Biochemist: A lone tryptophan sits among the helices of this site. The target is the alpha subunit of geranylgeranyl transferase type-2 from Anisodus, or perhaps one domain of it, and the binder is a 78-residue miniprotein.

Target: MHGRPRKAPTSEEQEAYAIKASKLRSLQSQFLQFHHSNIYTREVLDVSAKLLESNPEYYTAWSYRKLVAQHNLNLPEVENNEESIKSILDEEFRLVCYILEEQ

Starting binder: RRRRRRRRRRRLFRRLFRRLLELAPLLSELASAGNGSKKKRAQIILEIMDSAREAFNLTDDPEMRRIIVEILKAVLNQ

Predicted structure:
């Protein structure tokens, strides 16, 4: 079952890899623009999650997600709202567990 | 070449050990903050998640990885 060497990819598989790589480069560029511009919106959370699913060791994305969560916890409308605080923590927790269990 | 692999393994082990050492005071701070600000507790939990995730990524020992995930689940389910 296991242990056979992976065969060389076909032409179609090589093209699919190139498309995936191009998409990831685009997502990384978009993420870095958000990071440099201090964007704390849902968009950066979605982009960073996709990058982390592909590369769980991209600590820059993890570090920025922590900053986003910390920023949102300090928002006045969130500070005393237990539901909002729980939502912020649950989102990070679910992503961490999903990525770690997928490894 | 063998020396480079040995130095890399020692650096990774030192980083893992540092992350594990950081968990203990964070867990203690969380326990002490049980009656405190919900924002403060949430901030501590974020730091615990960050340290545990880094420790998970610094080891390939399945038992260590299982223990780290159990710590995370325990922190969030209290």
């Amino acid at each position: 079952m296991h242990g056979r060497p992976r065969k060389a990819p076909t032409s179609e598989e090589q093209e699919a890899y190139a498309i995936k790589a191009s998409k990831l480069r685009s997502l990384q560029s978009q993420f870095l623009q958000f990071h440099h511009s201090n964007i704390y919106t849902r968009e950066v959370l979605d982009v960073s999650a996709k990058l982390l699913e592909s590369n769980p060791e991209y600590y820059t994305a993890w570090s920025y997600r922590k900053l986003v969560a910390q920023h949102n916890l300090n928002l006045p409308e969130v500070e005393n709202n237990e539901e909002s605080i729980k939502s912020i923590l649950d989102e990070e927790f679910r992503l961490v567990c999903y990525i770690l269990e997928e490894q | 070449r063998r020396r480079r692999r040995r130095r890399r393994r020692r650096r990774l082990f030192r980083r893992l050990f540092r992350r594990l050492l950081e968990l203990a005071p964070l867990l203690s701070e969380l326990a002490s903050a049980g009656n405190g600000s919900k924002k403060k507790r949430a901030q501590i939990i974020l730091e615990i998640m960050d340290s545990a995730r880094e420790a998970f990524n610094l080891t390939d020992d399945p038992e260590m990885r299982r223990i780290i995930v159990e710590i995370l689940k325990a922190v969030l389910n209290q």

Structural biologist: That tryptophan is the target's Trp62. The site also offers nonpolar side chains, including Leu73, Leu89, Phe93 and Leu100, and charged ones such as Lys66 and Glu79. The binder meets them with its third and fourth helices. Every structure and outcome here is a computer prediction, with nothing measured at the bench.

Biochemist: Each step modifies the template, the best binder so far. What do the substitutions Glu47Lys and Asn57Lys do?

Structural biologist: Predicted affinity falls. In the template's third helix, Glu47 forms a salt bridge with target Lys66 and a hydrogen bond with target Gln70, while Asn57 hydrogen-bonds to target Gln103. The variant cannot be placed reliably. Repulsion between the new Lys47 and target Lys66 is plausible, though either substitution could be responsible.

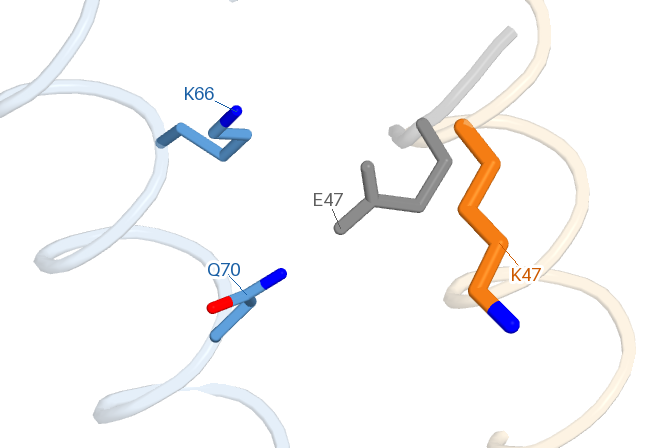
Glu47Lys beside target Lys66 and Gln70, with the old side chain gray, the new one orange and target residues blue. In every panel, a dashed line is a polar contact in that particular model; the text counts only contacts that most of the models share.

Biochemist: What about Glu47Trp with Met49Val?

Structural biologist: The pair is predicted to be strongly deleterious, and leaves no dependable pose. Tryptophan removes the charge that pairs with target Lys66. Valine, shorter and less suited to a helix, may not reach target Glu92 and Phe93 as Met49 does.

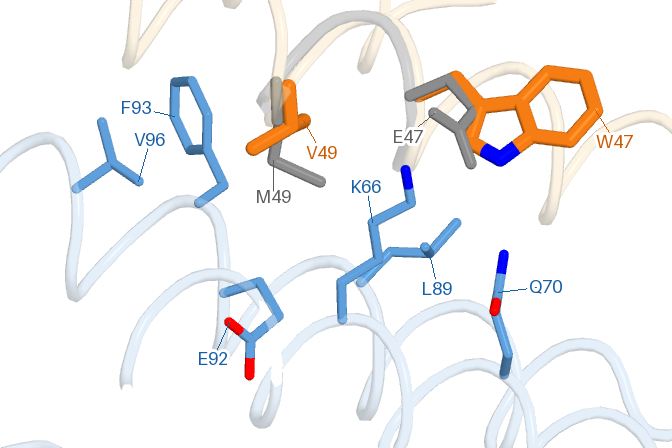
Met49Val and Glu47Trp with target Lys66, Gln70, Glu92 and Phe93.

Biochemist: And Glu47Arg with Phe56Trp?

Structural biologist: Predicted affinity falls sharply. Arginine again offers a positive charge to target Lys66, and tryptophan enlarges a third-helix ring that rests against target Leu100 and Gln103. With the binding geometry uncertain, I cannot separate charge from bulk.

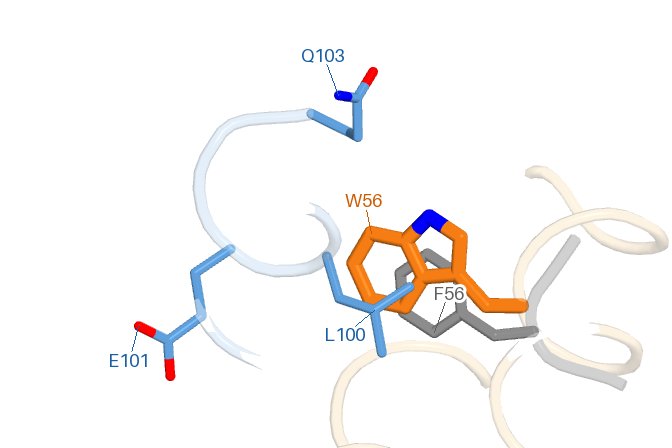
Phe56Trp near target Leu100, Glu101 and Gln103.

Biochemist: How do Leu46Met and Arg53Tyr fare?

Structural biologist: They are computed to be highly unfavorable. Both lie in the third helix, where Leu46 nestles among target Ala69, Leu89 and Glu92, and Arg53 lies against target Trp62. No trustworthy complex emerges. Flexible methionine may fit less snugly, and tyrosine gives up a positive charge that could favor the tryptophan ring.

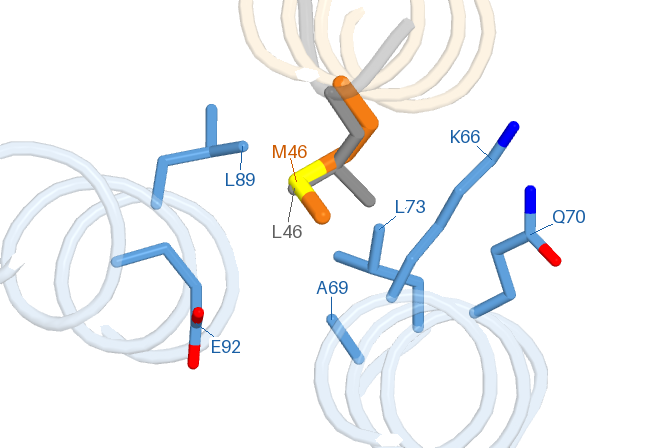
Leu46Met among target Ala69, Leu73, Leu89 and Glu92.

Biochemist: What happens with Lys39Tyr and Ala42Asp?

Structural biologist: Predicted affinity falls a long way, and the binder's placement becomes unclear. Early in the third helix, Lys39 touches target Leu73, hydrogen-bonds to Asn74 and pairs with Glu79; tyrosine cannot keep that salt bridge. Ala42 sits against target Leu73 and Leu89, probably a costly place to bury an aspartate.

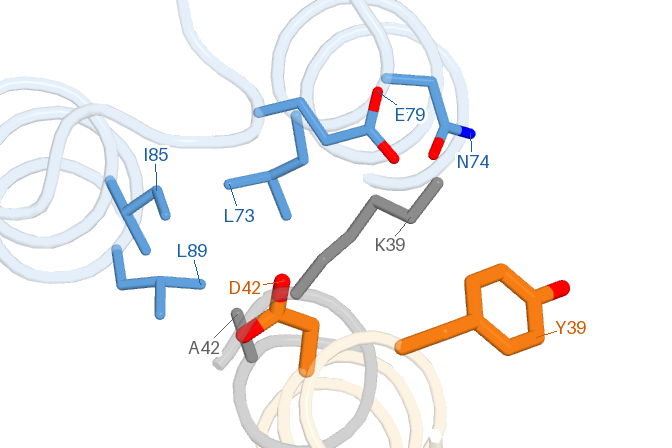
Ala42Asp and Lys39Tyr with target Leu73, Asn74, Glu79 and Leu89.

Biochemist: Suppose the step is Leu46Lys with Phe56Leu.

Structural biologist: That is predicted to be severely deleterious. There is no credible pose to inspect, but lysine would bring a charge to the nonpolar patch at target Ala69 and Leu89. Leucine also removes the ring beside target Leu100, so the cause remains open.

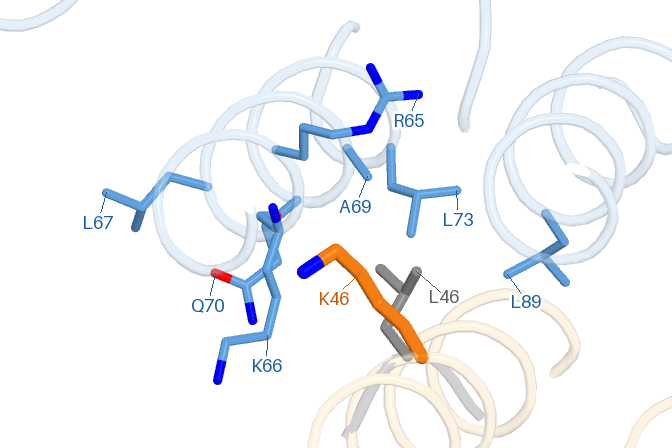
Leu46Lys, laid onto the earlier design's pose, near target Lys66, Ala69, Leu73 and Leu89.

Biochemist: What of Arg53Lys and Leu76Phe?

Structural biologist: Together they are predicted to be neutral, so the template stays. Lys53 keeps both the charge and the contact with target Trp62. In the fourth helix, Leu76 touches target Phe93, whereas phenylalanine also reaches Leu89 and Asp90. Binder Lys73 now meets target Phe93 too, but the broader contact brings no evident gain.

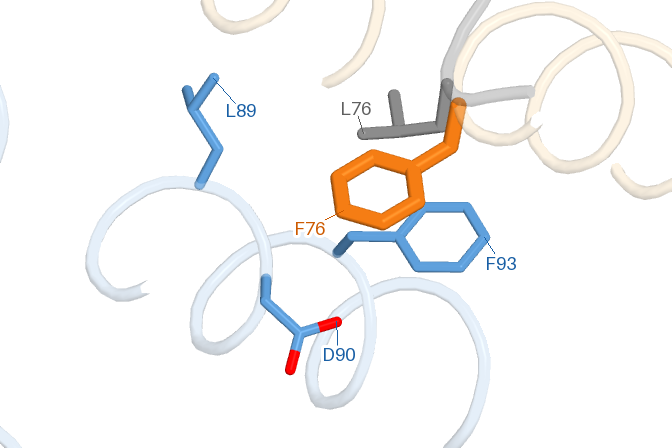
Leu76Phe with target Leu89, Asp90 and Phe93.

Biochemist: And Lys39Tyr combined with Glu47Lys?

Structural biologist: This is computed to be very unfavorable, with no well-defined complex. The binder gives up the charges that complement target Glu79 and Lys66, which could explain it, although neither substitution appears alone.

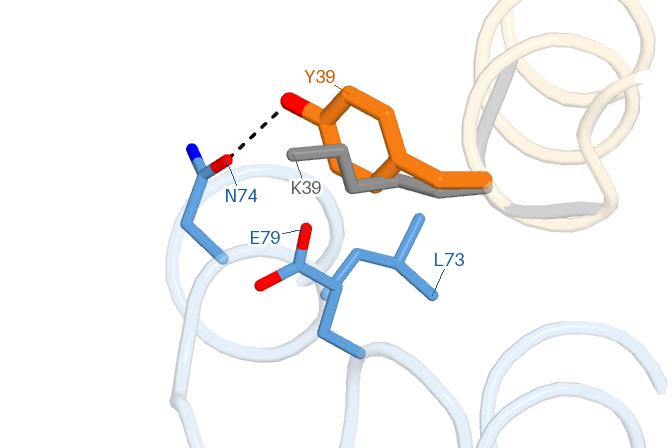
Lys39Tyr near target Leu73, Asn74 and Glu79.

Biochemist: What does Phe56His do by itself?

Structural biologist: Predicted affinity rises greatly, and this becomes the template. Histidine keeps the contact with target Leu100 but lets go of Gln103. Elsewhere, binder Lys73 gains target Phe93, and binder Glu47 loses its hydrogen bond to target Gln70. A smaller, more polar ring may suit this edge of the site, but the contacts do not explain so large a gain.

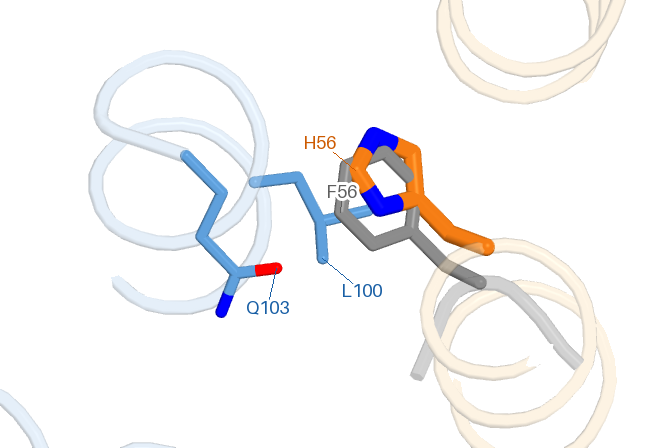
Phe56His beside target Leu100 and Gln103.

Biochemist: With His56 in place, how about Ala42Trp and Arg53Lys?

Structural biologist: They are predicted to be strongly deleterious, and the pose is unreliable. Lys53 is tolerated in the earlier pairing with Phe76, so I suspect the tryptophan. It probably cannot fit where alanine meets target Leu73 and Leu89.

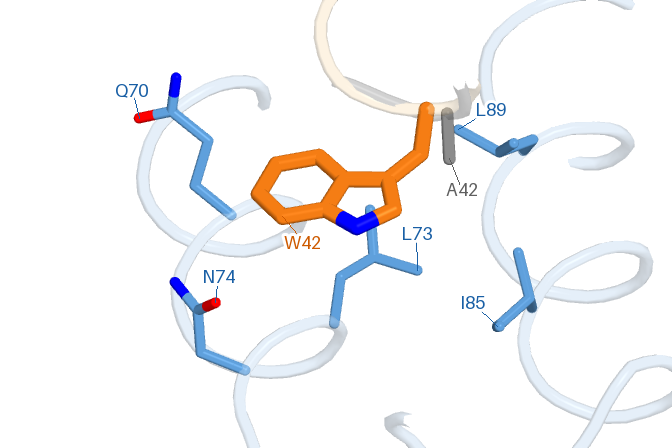
Ala42Trp among target Leu73, Asn74, Ile85 and Leu89.

Biochemist: And Ala42Lys with Arg53Phe?

Structural biologist: Predicted affinity falls steeply, again without a convincing arrangement of the chains. Lysine brings length and charge to the target leucines beside Ala42, while phenylalanine removes the positive charge next to target Trp62. Both could contribute.

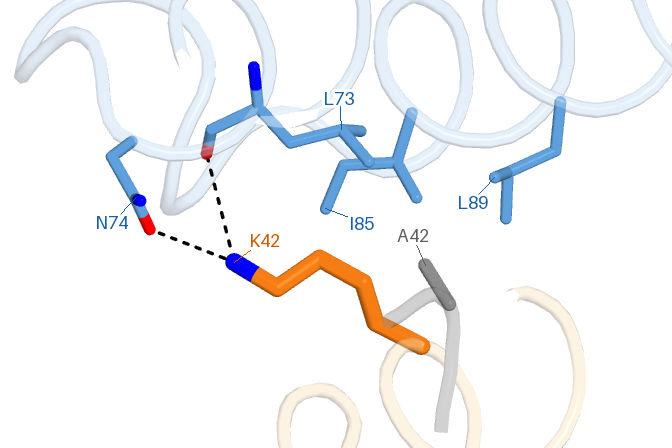
Ala42Lys with target Leu73, Asn74, Ile85 and Leu89.

Biochemist: What about Met49Ile alone?

Structural biologist: It is computed to be unfavorable. Methionine touches target Glu92 and Phe93, but the shorter, branched isoleucine trades those for Val96. Binder Leu46 gains target Gln70 and binder Arg53 gains target Val96, while binder Lys39 leaves target Leu73. In this template, losing the hold of position 49 on Phe93 may outweigh the additions.

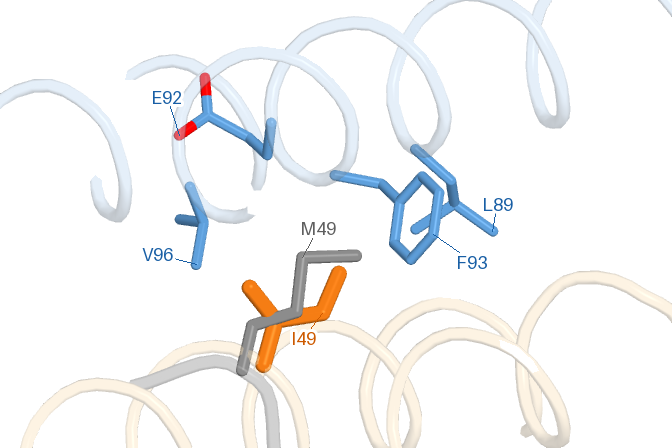
Met49Ile near target Leu89, Glu92, Phe93 and Val96.

Biochemist: And Arg53His alone?

Structural biologist: The predicted effect is strongly deleterious. Histidine still touches target Trp62 and adds Leu100, and binder Val69 reaches target Glu101, so lost contacts do not explain it. My inference is that Trp62 prefers a long, positively charged neighbor, which arginine and lysine supply and a mostly uncharged histidine does not.

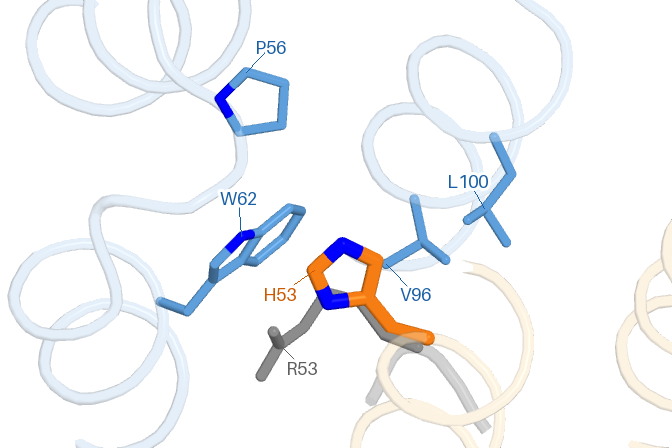
Arg53His with target Trp62, Val96 and Leu100.

Biochemist: How does Ala42Leu with Arg53Phe turn out?

Structural biologist: Predicted affinity falls heavily, leaving no pose I would trust. Leucine matches the chemistry of target Leu73 and Leu89 but may be too large for alanine's space. Phe53 also removes the charge beside target Trp62, so size at 42 is not established as the cause.

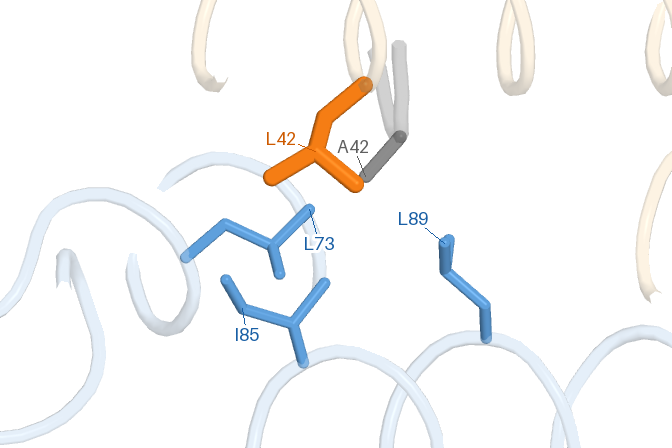
Ala42Leu against target Leu73, Ile85 and Leu89.

Biochemist: What follows from Gln43His and Leu76His?

Structural biologist: The pair is predicted to be beneficial, and both enter the template. In the third helix, Gln43 only grazes target Leu73 and Asn74; histidine settles against Gln70 and Leu73 and hydrogen-bonds to Asn74. His76 retains target Phe93 and adds a hydrogen bond to Asp90. Binder Leu46 gains target Gln70 and Leu73, and binder Val69 gains target Glu101, while binder Lys39 loses target Leu73 and its bond to Asn74. Rings that both pack and hydrogen-bond seem to suit these mixed surfaces, but neither earns the credit alone.

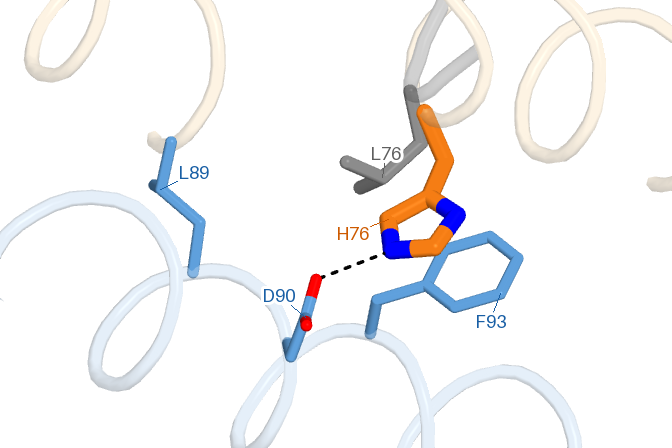
Leu76His with target Leu89, Asp90 and Phe93.

Biochemist: On that template, what do Phe13Met and Met49Ile do?

Structural biologist: They are predicted to be neutral and are not kept. Position 13, in the first helix, has no lasting contact with the target before or after. Ile49 gives up target Glu92 and gains Val96, this time keeping Phe93. That target ring also gains binder Ile45 and Val75 while losing binder Lys73. Retaining it may be why isoleucine is tolerated here.

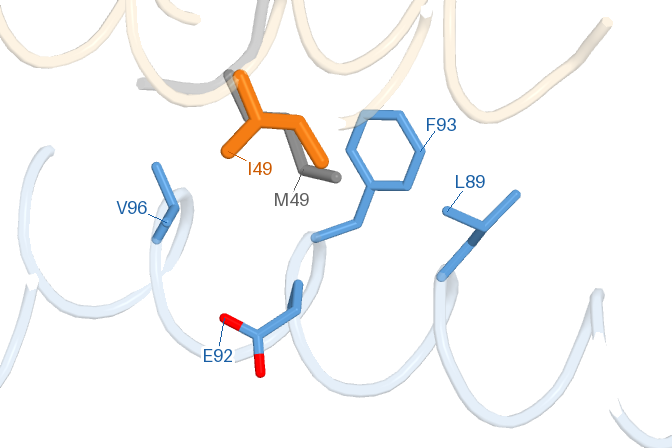
Met49Ile beside target Glu92, Phe93 and Val96.

Biochemist: And Leu21Pro with Met49Ile?

Structural biologist: Predicted affinity rises, so both join the template. Ile49 now keeps methionine's partners, target Glu92 and Phe93, and adds Val96. Binder Ile45 and Leu72 gain target Phe93 as binder Lys73 leaves it, and Leu72 also reaches target Cys97. Position 21 lies in a loop, with no stable target contact as either residue. Proline might stiffen that loop and adjust the helices indirectly; isoleucine's effect evidently depends on its surroundings.

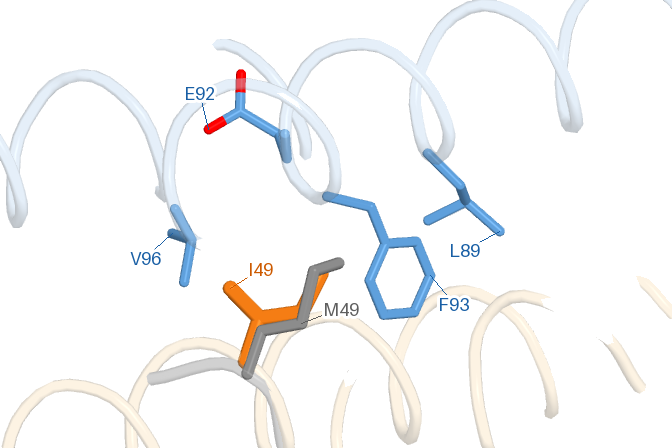
Met49Ile among target Leu89, Glu92, Phe93 and Val96.

Biochemist: What about Ile45Leu with Asp50Gly?

Structural biologist: Predicted affinity holds about level, and the template is unchanged. Both positions are in the third helix. Leucine preserves isoleucine's contacts with target Leu89 and Phe93, while glycine loses aspartate's packing and salt bridge with target Lys66. Binder Glu47 still pairs with that lysine, which may soften the loss.

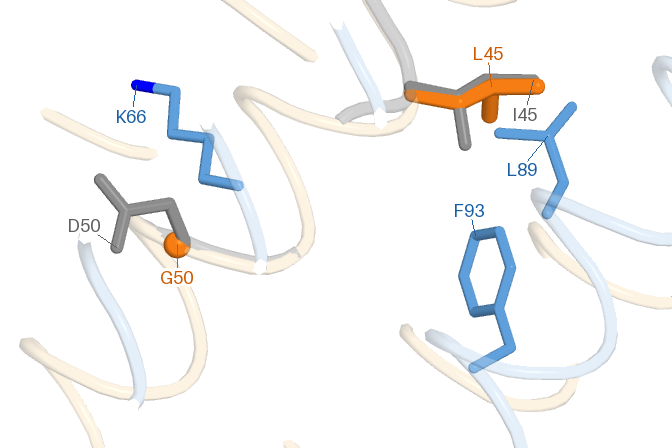
Ile45Leu and Asp50Gly with target Lys66, Leu89 and Phe93.

Biochemist: And Arg3Gly with Glu47Asp?

Structural biologist: This step is predicted to be neutral, and neither substitution is carried forward. Position 3, in the first helix, does not engage the target consistently in either form. Aspartate keeps glutamate's salt bridge to target Lys66, suggesting that charge matters more than length at 47.

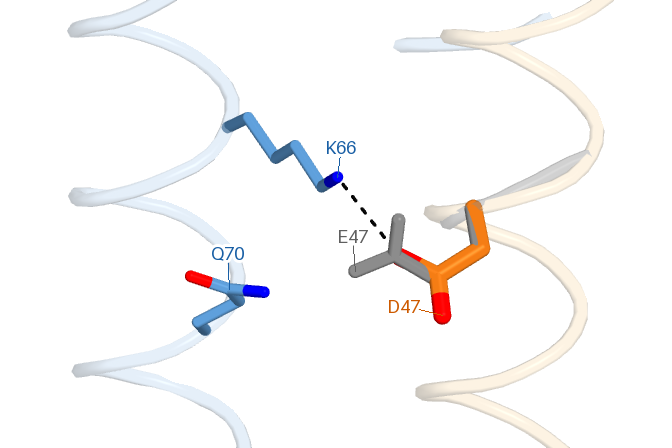
Glu47Asp near target Lys66 and Gln70.

Biochemist: Which design is best overall?

Structural biologist: The one carrying Leu21Pro, Gln43His, Met49Ile, Phe56His and Leu76His. Its predicted affinity is far above the starting binder's, and its interface is modelled with confidence.

Final binder: RRRRRRRRRRRLFRRLFRRLPELAPLLSELASAGNGSKKKRAHIILEIIDSAREAHNLTDDPEMRRIIVEILKAVHNQ

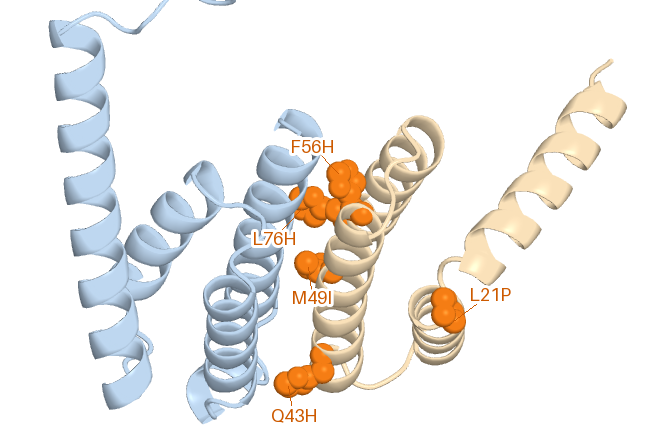
The whole final complex, with the target pale blue, the binder pale orange and side chains that differ from the start as orange spheres.

Biochemist: So what does this target want from a binder?

Structural biologist: The predictions favor a nonpolar center with polar edges. Binder Ala42, Ile45, Leu46 and Ile49 cover the target surface from Leu73 and Leu89 to Phe93 and Val96, while binder Leu72 and Val75 close around that phenylalanine. Position 42 appears to need a small side chain, and 45 accepts isoleucine or leucine. Isoleucine at 49 is part of a gain only alongside Pro21.

Around that center, they favor an acid at binder 47 facing target Lys66, and arginine or perhaps lysine at 53 against target Trp62. Binder Lys38, Lys39 and Lys73 stay beside target Glu82, Glu79 and Glu101, whereas binder Asp50 looks more dispensable. Histidine is favored at 56 beside target Leu100, and jointly at 43 and 76, where it hydrogen-bonds to target Asn74 and Asp90.

They argue against bulk or charge at 42, replacing Leu46 or Lys39, losing the acid at 47, and rings at 53. Only the last warning rests on an isolated substitution, Arg53His; the others are inferred from pairs.